Our target was the excisionase-family DNA binding domain from Desulfovibrio: MKERLNWREACEVLGCSKSTLYRLVANGQLRAFGVGSRGRWYSRTECERFVLDRCGMAVAPLAKAGASG

The starting binder was this nanobody: QVQLQESGGGLVQPGGSLRLSCAASGSTSGIIAMGWYRQVPGKERELVATIFSVGSTVFADSARGRFTISRGNAKNTVYLQMNNLKPEDTAVYYCWSASNGYTGDSTWGQGTQVTVSS

All structures and binding effects here were computed rather than measured. Residues are numbered sequentially along each chain, not by an antibody scheme.

The site centred on two helical stretches of the target, E12 to L14 and E48 to C55, and the loops beside them. The binder's F52, in CDR2, lay against target E48, V51 and L52, while I32 in CDR1 touched both stretches. W96 in CDR3 covered target L52, C55 and G56, and the binder's framework residues Y37, R45 and W108 gathered around target M57.

The first step made three changes to the binder, T50→L, S56→D and V58→N, and the predicted outcome against the start was a large loss. Binder T50 and V58 had rested on target L52, and S56 had hydrogen-bonded to target E48. An aspartate may have repelled that glutamate, but the variant could not be placed reliably.

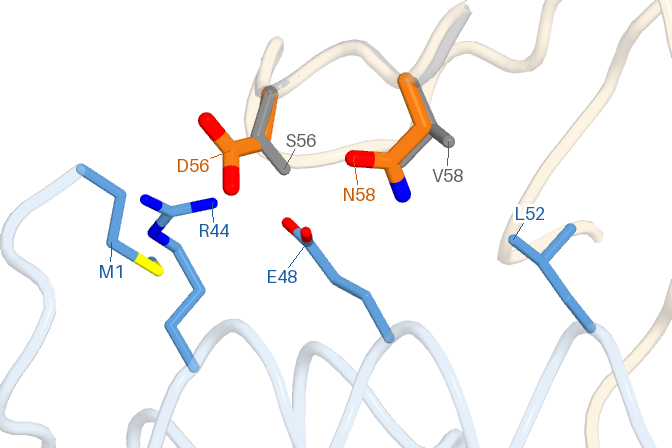
S56→D and V58→N near target E48 and L52, with old side chains gray, new ones orange and target residues blue. Throughout, dashed lines are the polar contacts of just the one model drawn; the description keeps to bonds found in a majority of the models.

Next came V54→T with S56→G, which gave a gain in predicted affinity. The threonine kept the valine's contacts with target E12 and V13 but left M1, and the glycine gave up the hydrogen bond to target E48. That bond was apparently dispensable, though neither change could be credited alone. Both were carried forward.

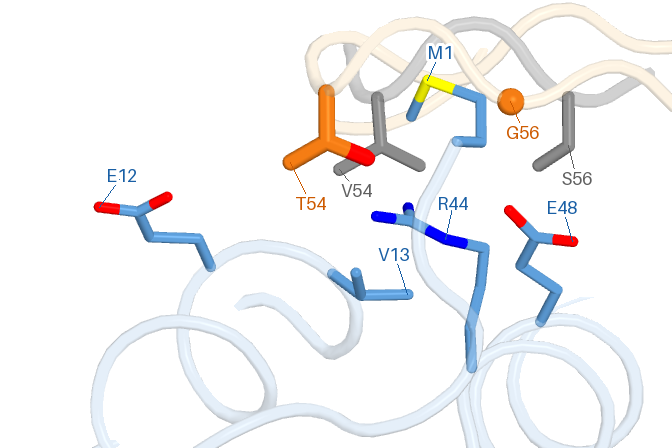
V54→T and S56→G beside target M1, E12, V13 and E48.

For F52→I with G56→K, the computed verdict was a heavy loss. The phenylalanine had spanned target V13, E48 and V51, whereas the isoleucine met target E48 and L52, and the lysine leaned on the same glutamate. The binder shifted, and its I32 came off target L14 and V51, suggesting that the ring had helped seat it.

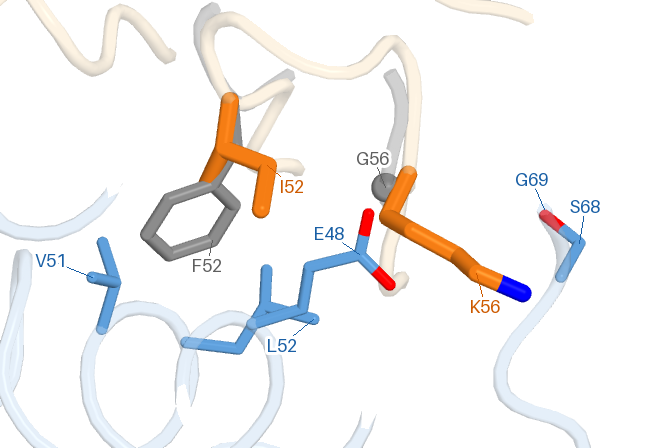
F52→I and G56→K with target E48, V51 and L52.

With F52→A, V58→Q and T103→Y, the binder was expected to rank far below the running best. No dependable pose emerged. Binder T103 had made no lasting contact, so the likelier cost was taking hydrophobic cover from target V13, V51 and L52.

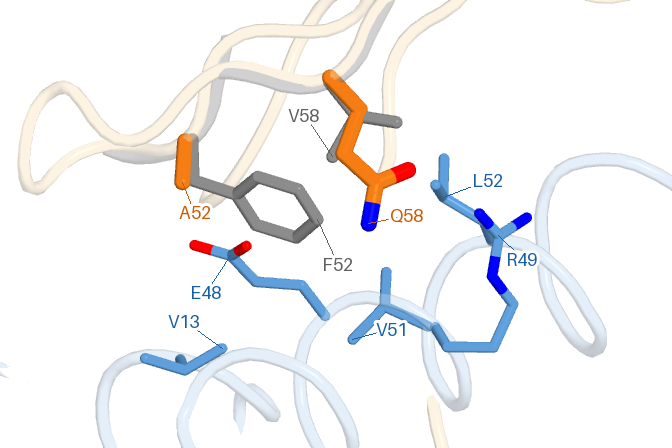
F52→A and V58→Q overlaid near target V13, V51 and L52.

Under G56→E and G104→Y, modelled binding was badly impaired. The first glycine had only grazed target M1 and E48, and the second target R54 and C55. Crowding or repulsion from target E48 was plausible, but the new geometry remained uncertain.

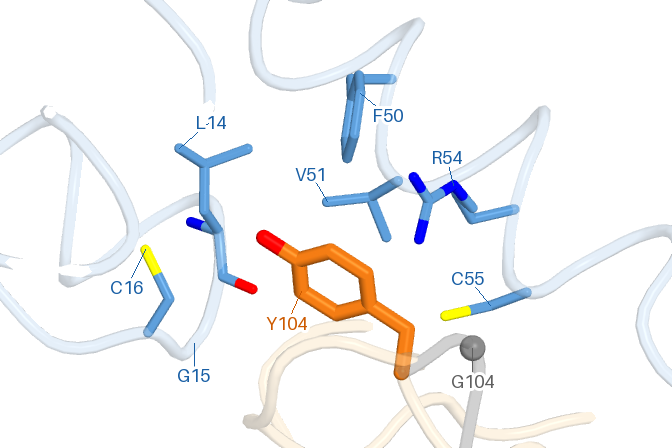
G104→Y overlaid near target L14, F50, R54 and C55.

The predicted outcome for F52→L with G101→S, compared with the running best, was a large loss. This removed the ring from target V13, E48 and V51 and replaced a glycine whose backbone bonded to that of target L14. Without a trustworthy pose, the two effects could not be separated.

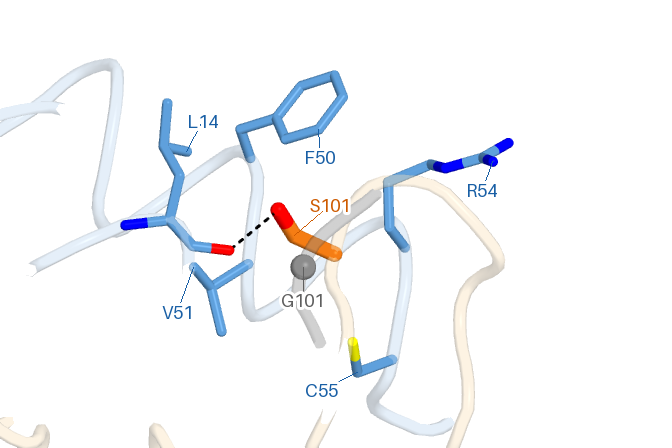
G101→S among target L14, F50, V51 and R54.

I32→V with G56→L led to a steep fall in predicted affinity. The isoleucine had touched target L14, G15 and V51, and a shorter valine may have reached them less well, while leucine added bulk near target E48. The model settled on no clear placement to confirm either idea.

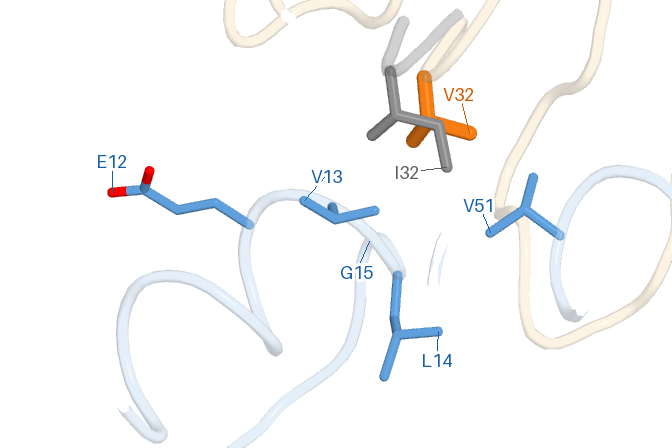
I32→V beside target L14, G15 and V51.

On F52→L with D105→S, the computed verdict was a severe loss. The binder again lacked a reliable pose. Its aspartate had merely brushed target C55, so suspicion fell on the missing aromatic ring, which both variants with leucine there had in common.

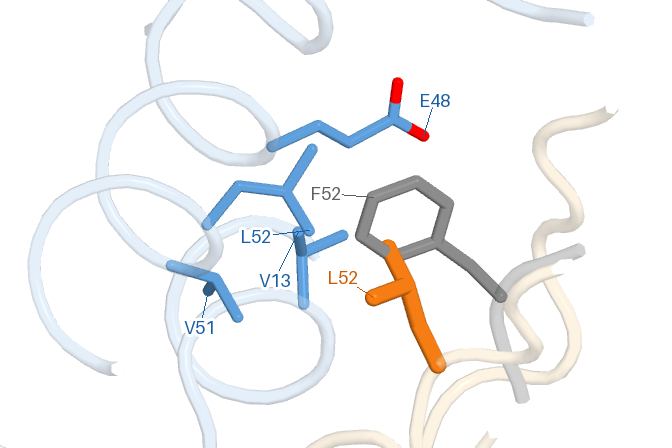
F52→L facing target V13, E48, V51 and L52.

With T50→P, N100→D and G104→R, the binder was predicted to fall far below the running best. The proline still met target L52 and the aspartate touched target G15, but the arginine sat against target R54, putting two positive charges together. Binder I32, Y37 and V58 each lost a contact too. Repulsion, or a strand distorted by proline, could have been responsible.

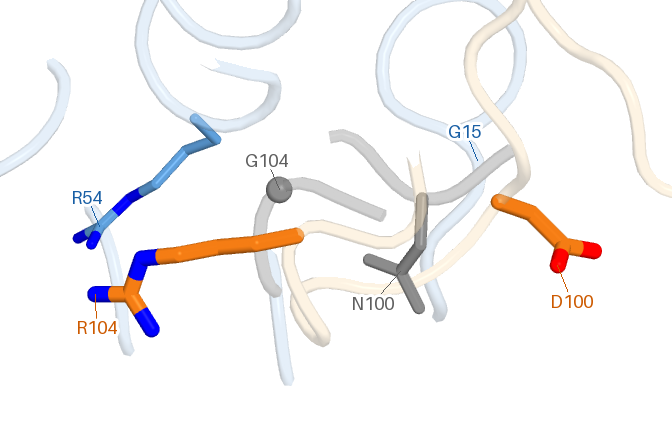
G104→R and N100→D with target G15 and R54.

Under M34→V and G101→L, predicted binding improved. The glycine had offered a backbone hydrogen bond to target L14. The leucine instead nestled among target L14, C16, F50, V51 and R54, with its backbone bonding to that arginine. Filling this largely hydrophobic hollow seemed to outweigh losses elsewhere, including the bond from binder W96 to target C55. Binder position 34 stayed clear of the target, so leucine was the likelier contributor, though it was not tested alone. Both changes were kept.

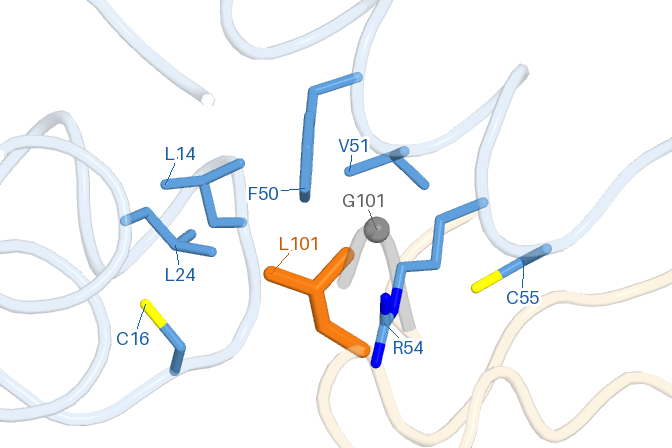
G101→L among target L14, C16, F50, V51 and R54.

For T54→I with F59→L, the modelled outcome against the new running best was a large loss. The isoleucine kept target V13 but traded E12 for E9, and binder L101 slipped off target C16, although W96 regained its hydrogen bond. Binder position 59 made no lasting contact either way. These modest differences did not explain so large a drop.

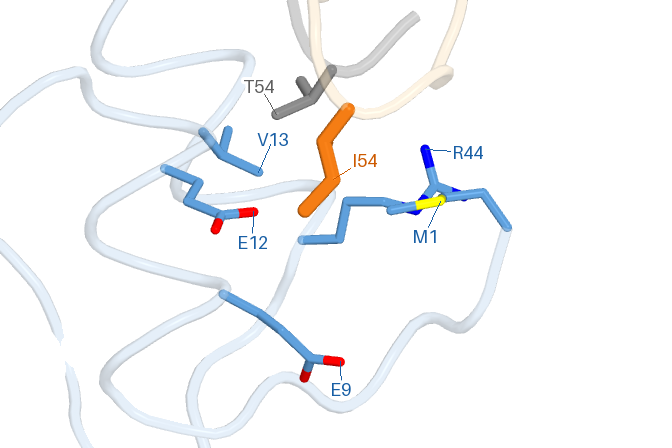
T54→I near target E9, E12 and V13.

The variant with F52→I, L101→I and Y102→Q showed a sharp loss of predicted affinity. The replaced residues had covered target E48, V51 and L52, filled the hollow and made backbone bonds to target R54. Isoleucine branches closer to the backbone than leucine and may have fitted the hollow poorly, but no pose was credible, and losing the ring might have been enough.

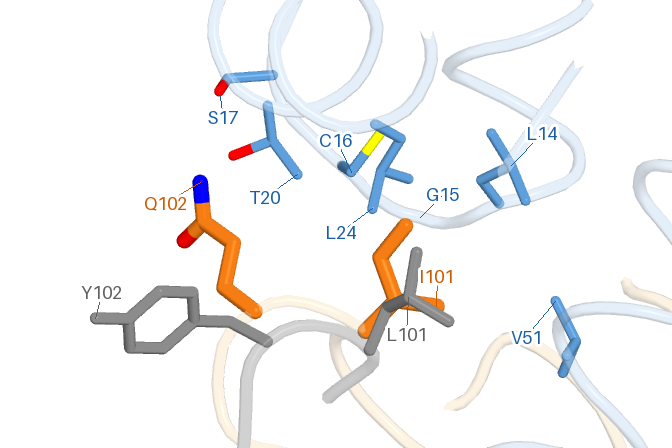
L101→I and Y102→Q overlaid near target L14, C16, T20 and V51.

The next step combined I32→S, T54→D and V58→A, and the computed verdict was a heavy loss. In a shifted pose, the serine bonded to the backbone of target L14, while the aspartate made a backbone bond with target E12 and a salt bridge with target R44. But the alanine no longer reached target L52, the serine kept only the packing against target V51, and binder L101 left target C16. New polar bonds, which must compete with water, apparently did not repay the lost packing.

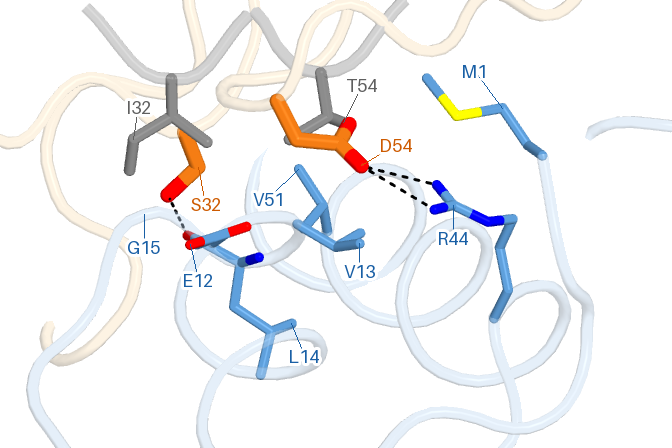
I32→S and T54→D with target E12, L14, R44 and V51.

With T57→I, S99→T and Y102→R, the binder was expected to rank above the running best. Neither the isoleucine nor the new threonine held onto the target, and the arginine kept the tyrosine's backbone bond to target R54. Binder W96 recovered its bond to target C55, while F52 lost touch with target L52. The contacts gave no clear reason for the gain. All three changes were carried forward.

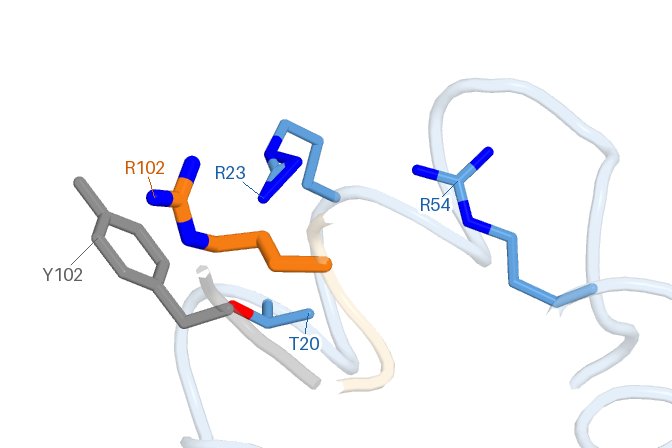
Y102→R beside target T20, R23 and R54.

Under T50→L and F52→W, modelled binding was greatly impaired. The leucine still touched target L52, and the tryptophan added that residue to the old ring's contacts with target E48 and V51. However, binder V58 lost target L52, and binder Y37 and W96 lost hydrogen bonds to the target backbone. The extra bulk may have pushed these neighbours out of position.

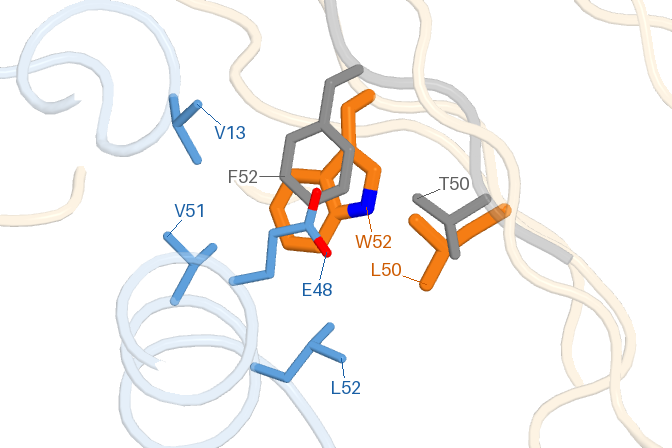
F52→W and T50→L against target E48, V51 and L52.

The predicted outcome for L101→F, R102→L and G104→Y, relative to the running best, was a loss, though a less drastic one. The binder shifted, the phenylalanine stayed out of the hollow, and both backbone bonds to target R54 disappeared. The tyrosine instead lay against target L14, F50, R54 and C55 and bonded to the first one's backbone, perhaps partly standing in for binder L101.

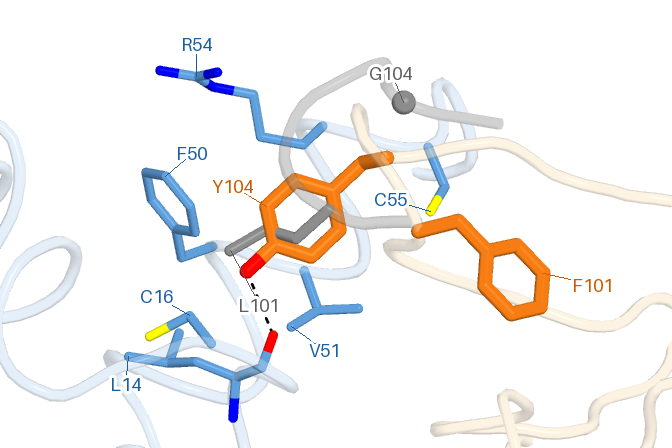
L101→F and G104→Y around target L14, F50, R54 and C55.

G55→N with G56→Y brought a large drop in predicted affinity. Both glycines had only skimmed the target. The asparagine found no lasting partner, while the tyrosine settled against target V13 and R44. Those added contacts did not explain the loss; possibly this turn needed the backbone freedom of glycine.

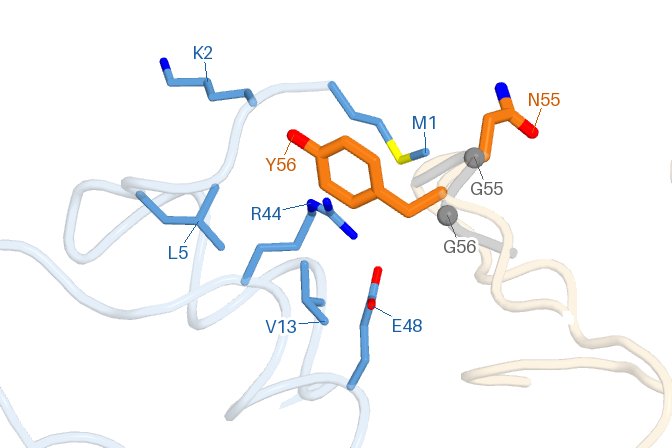
G56→Y and G55→N near target M1, V13, R44 and E48.

For G55→D, G56→E and R102→K, the computed verdict was a severe loss. The variant could not be positioned with confidence. Lysine kept the charge at a position that had bonded through its backbone, so the likelier trouble was replacing two glycines with acids near target E48.

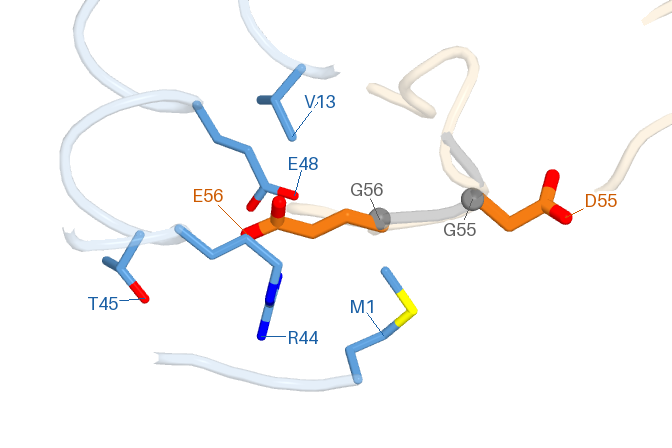
G56→E and G55→D overlaid near target M1, R44 and E48.

The best design overall carried M34→V, V54→T, S56→G, T57→I, S99→T, G101→L and Y102→R, and it was predicted to bind far better than the start, with a confidently modelled interface: QVQLQESGGGLVQPGGSLRLSCAASGSTSGIIAVGWYRQVPGKERELVATIFSTGGIVFADSARGRFTISRGNAKNTVYLQMNNLKPEDTAVYYCWSATNLRTGDSTWGQGTQVTVSS

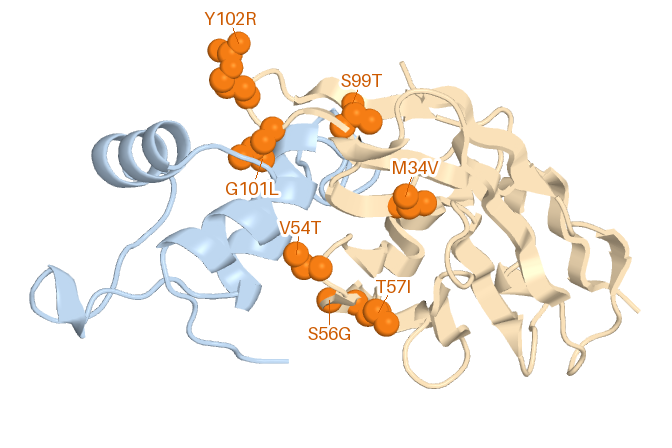
The whole final complex, with the target pale blue, the binder pale orange and side chains that differ from the start as orange spheres.

So what did this target want? The predictions favored closely fitted hydrophobic packing: binder I32 on target L14 and V51, binder F52 on target E48 and V51, binder T50 and V58 on target L52, and a leucine at binder position 101 in the hollow by target L14, C16 and F50. The backbone at binder positions 101 and 102 held target R54, while the unchanged W96, Y37, R45 and W108 covered target C55 to M57. In CDR2, the preference was for a small threonine at 54 and glycines at 55 and 56.

The predictions disfavored every tested replacement of binder F52, bulk or acids in that glycine turn, an arginine at binder position 104 beside target R54, and trading packing for polar bonds. Because the changes always came in groups, each of these preferences remained an inference.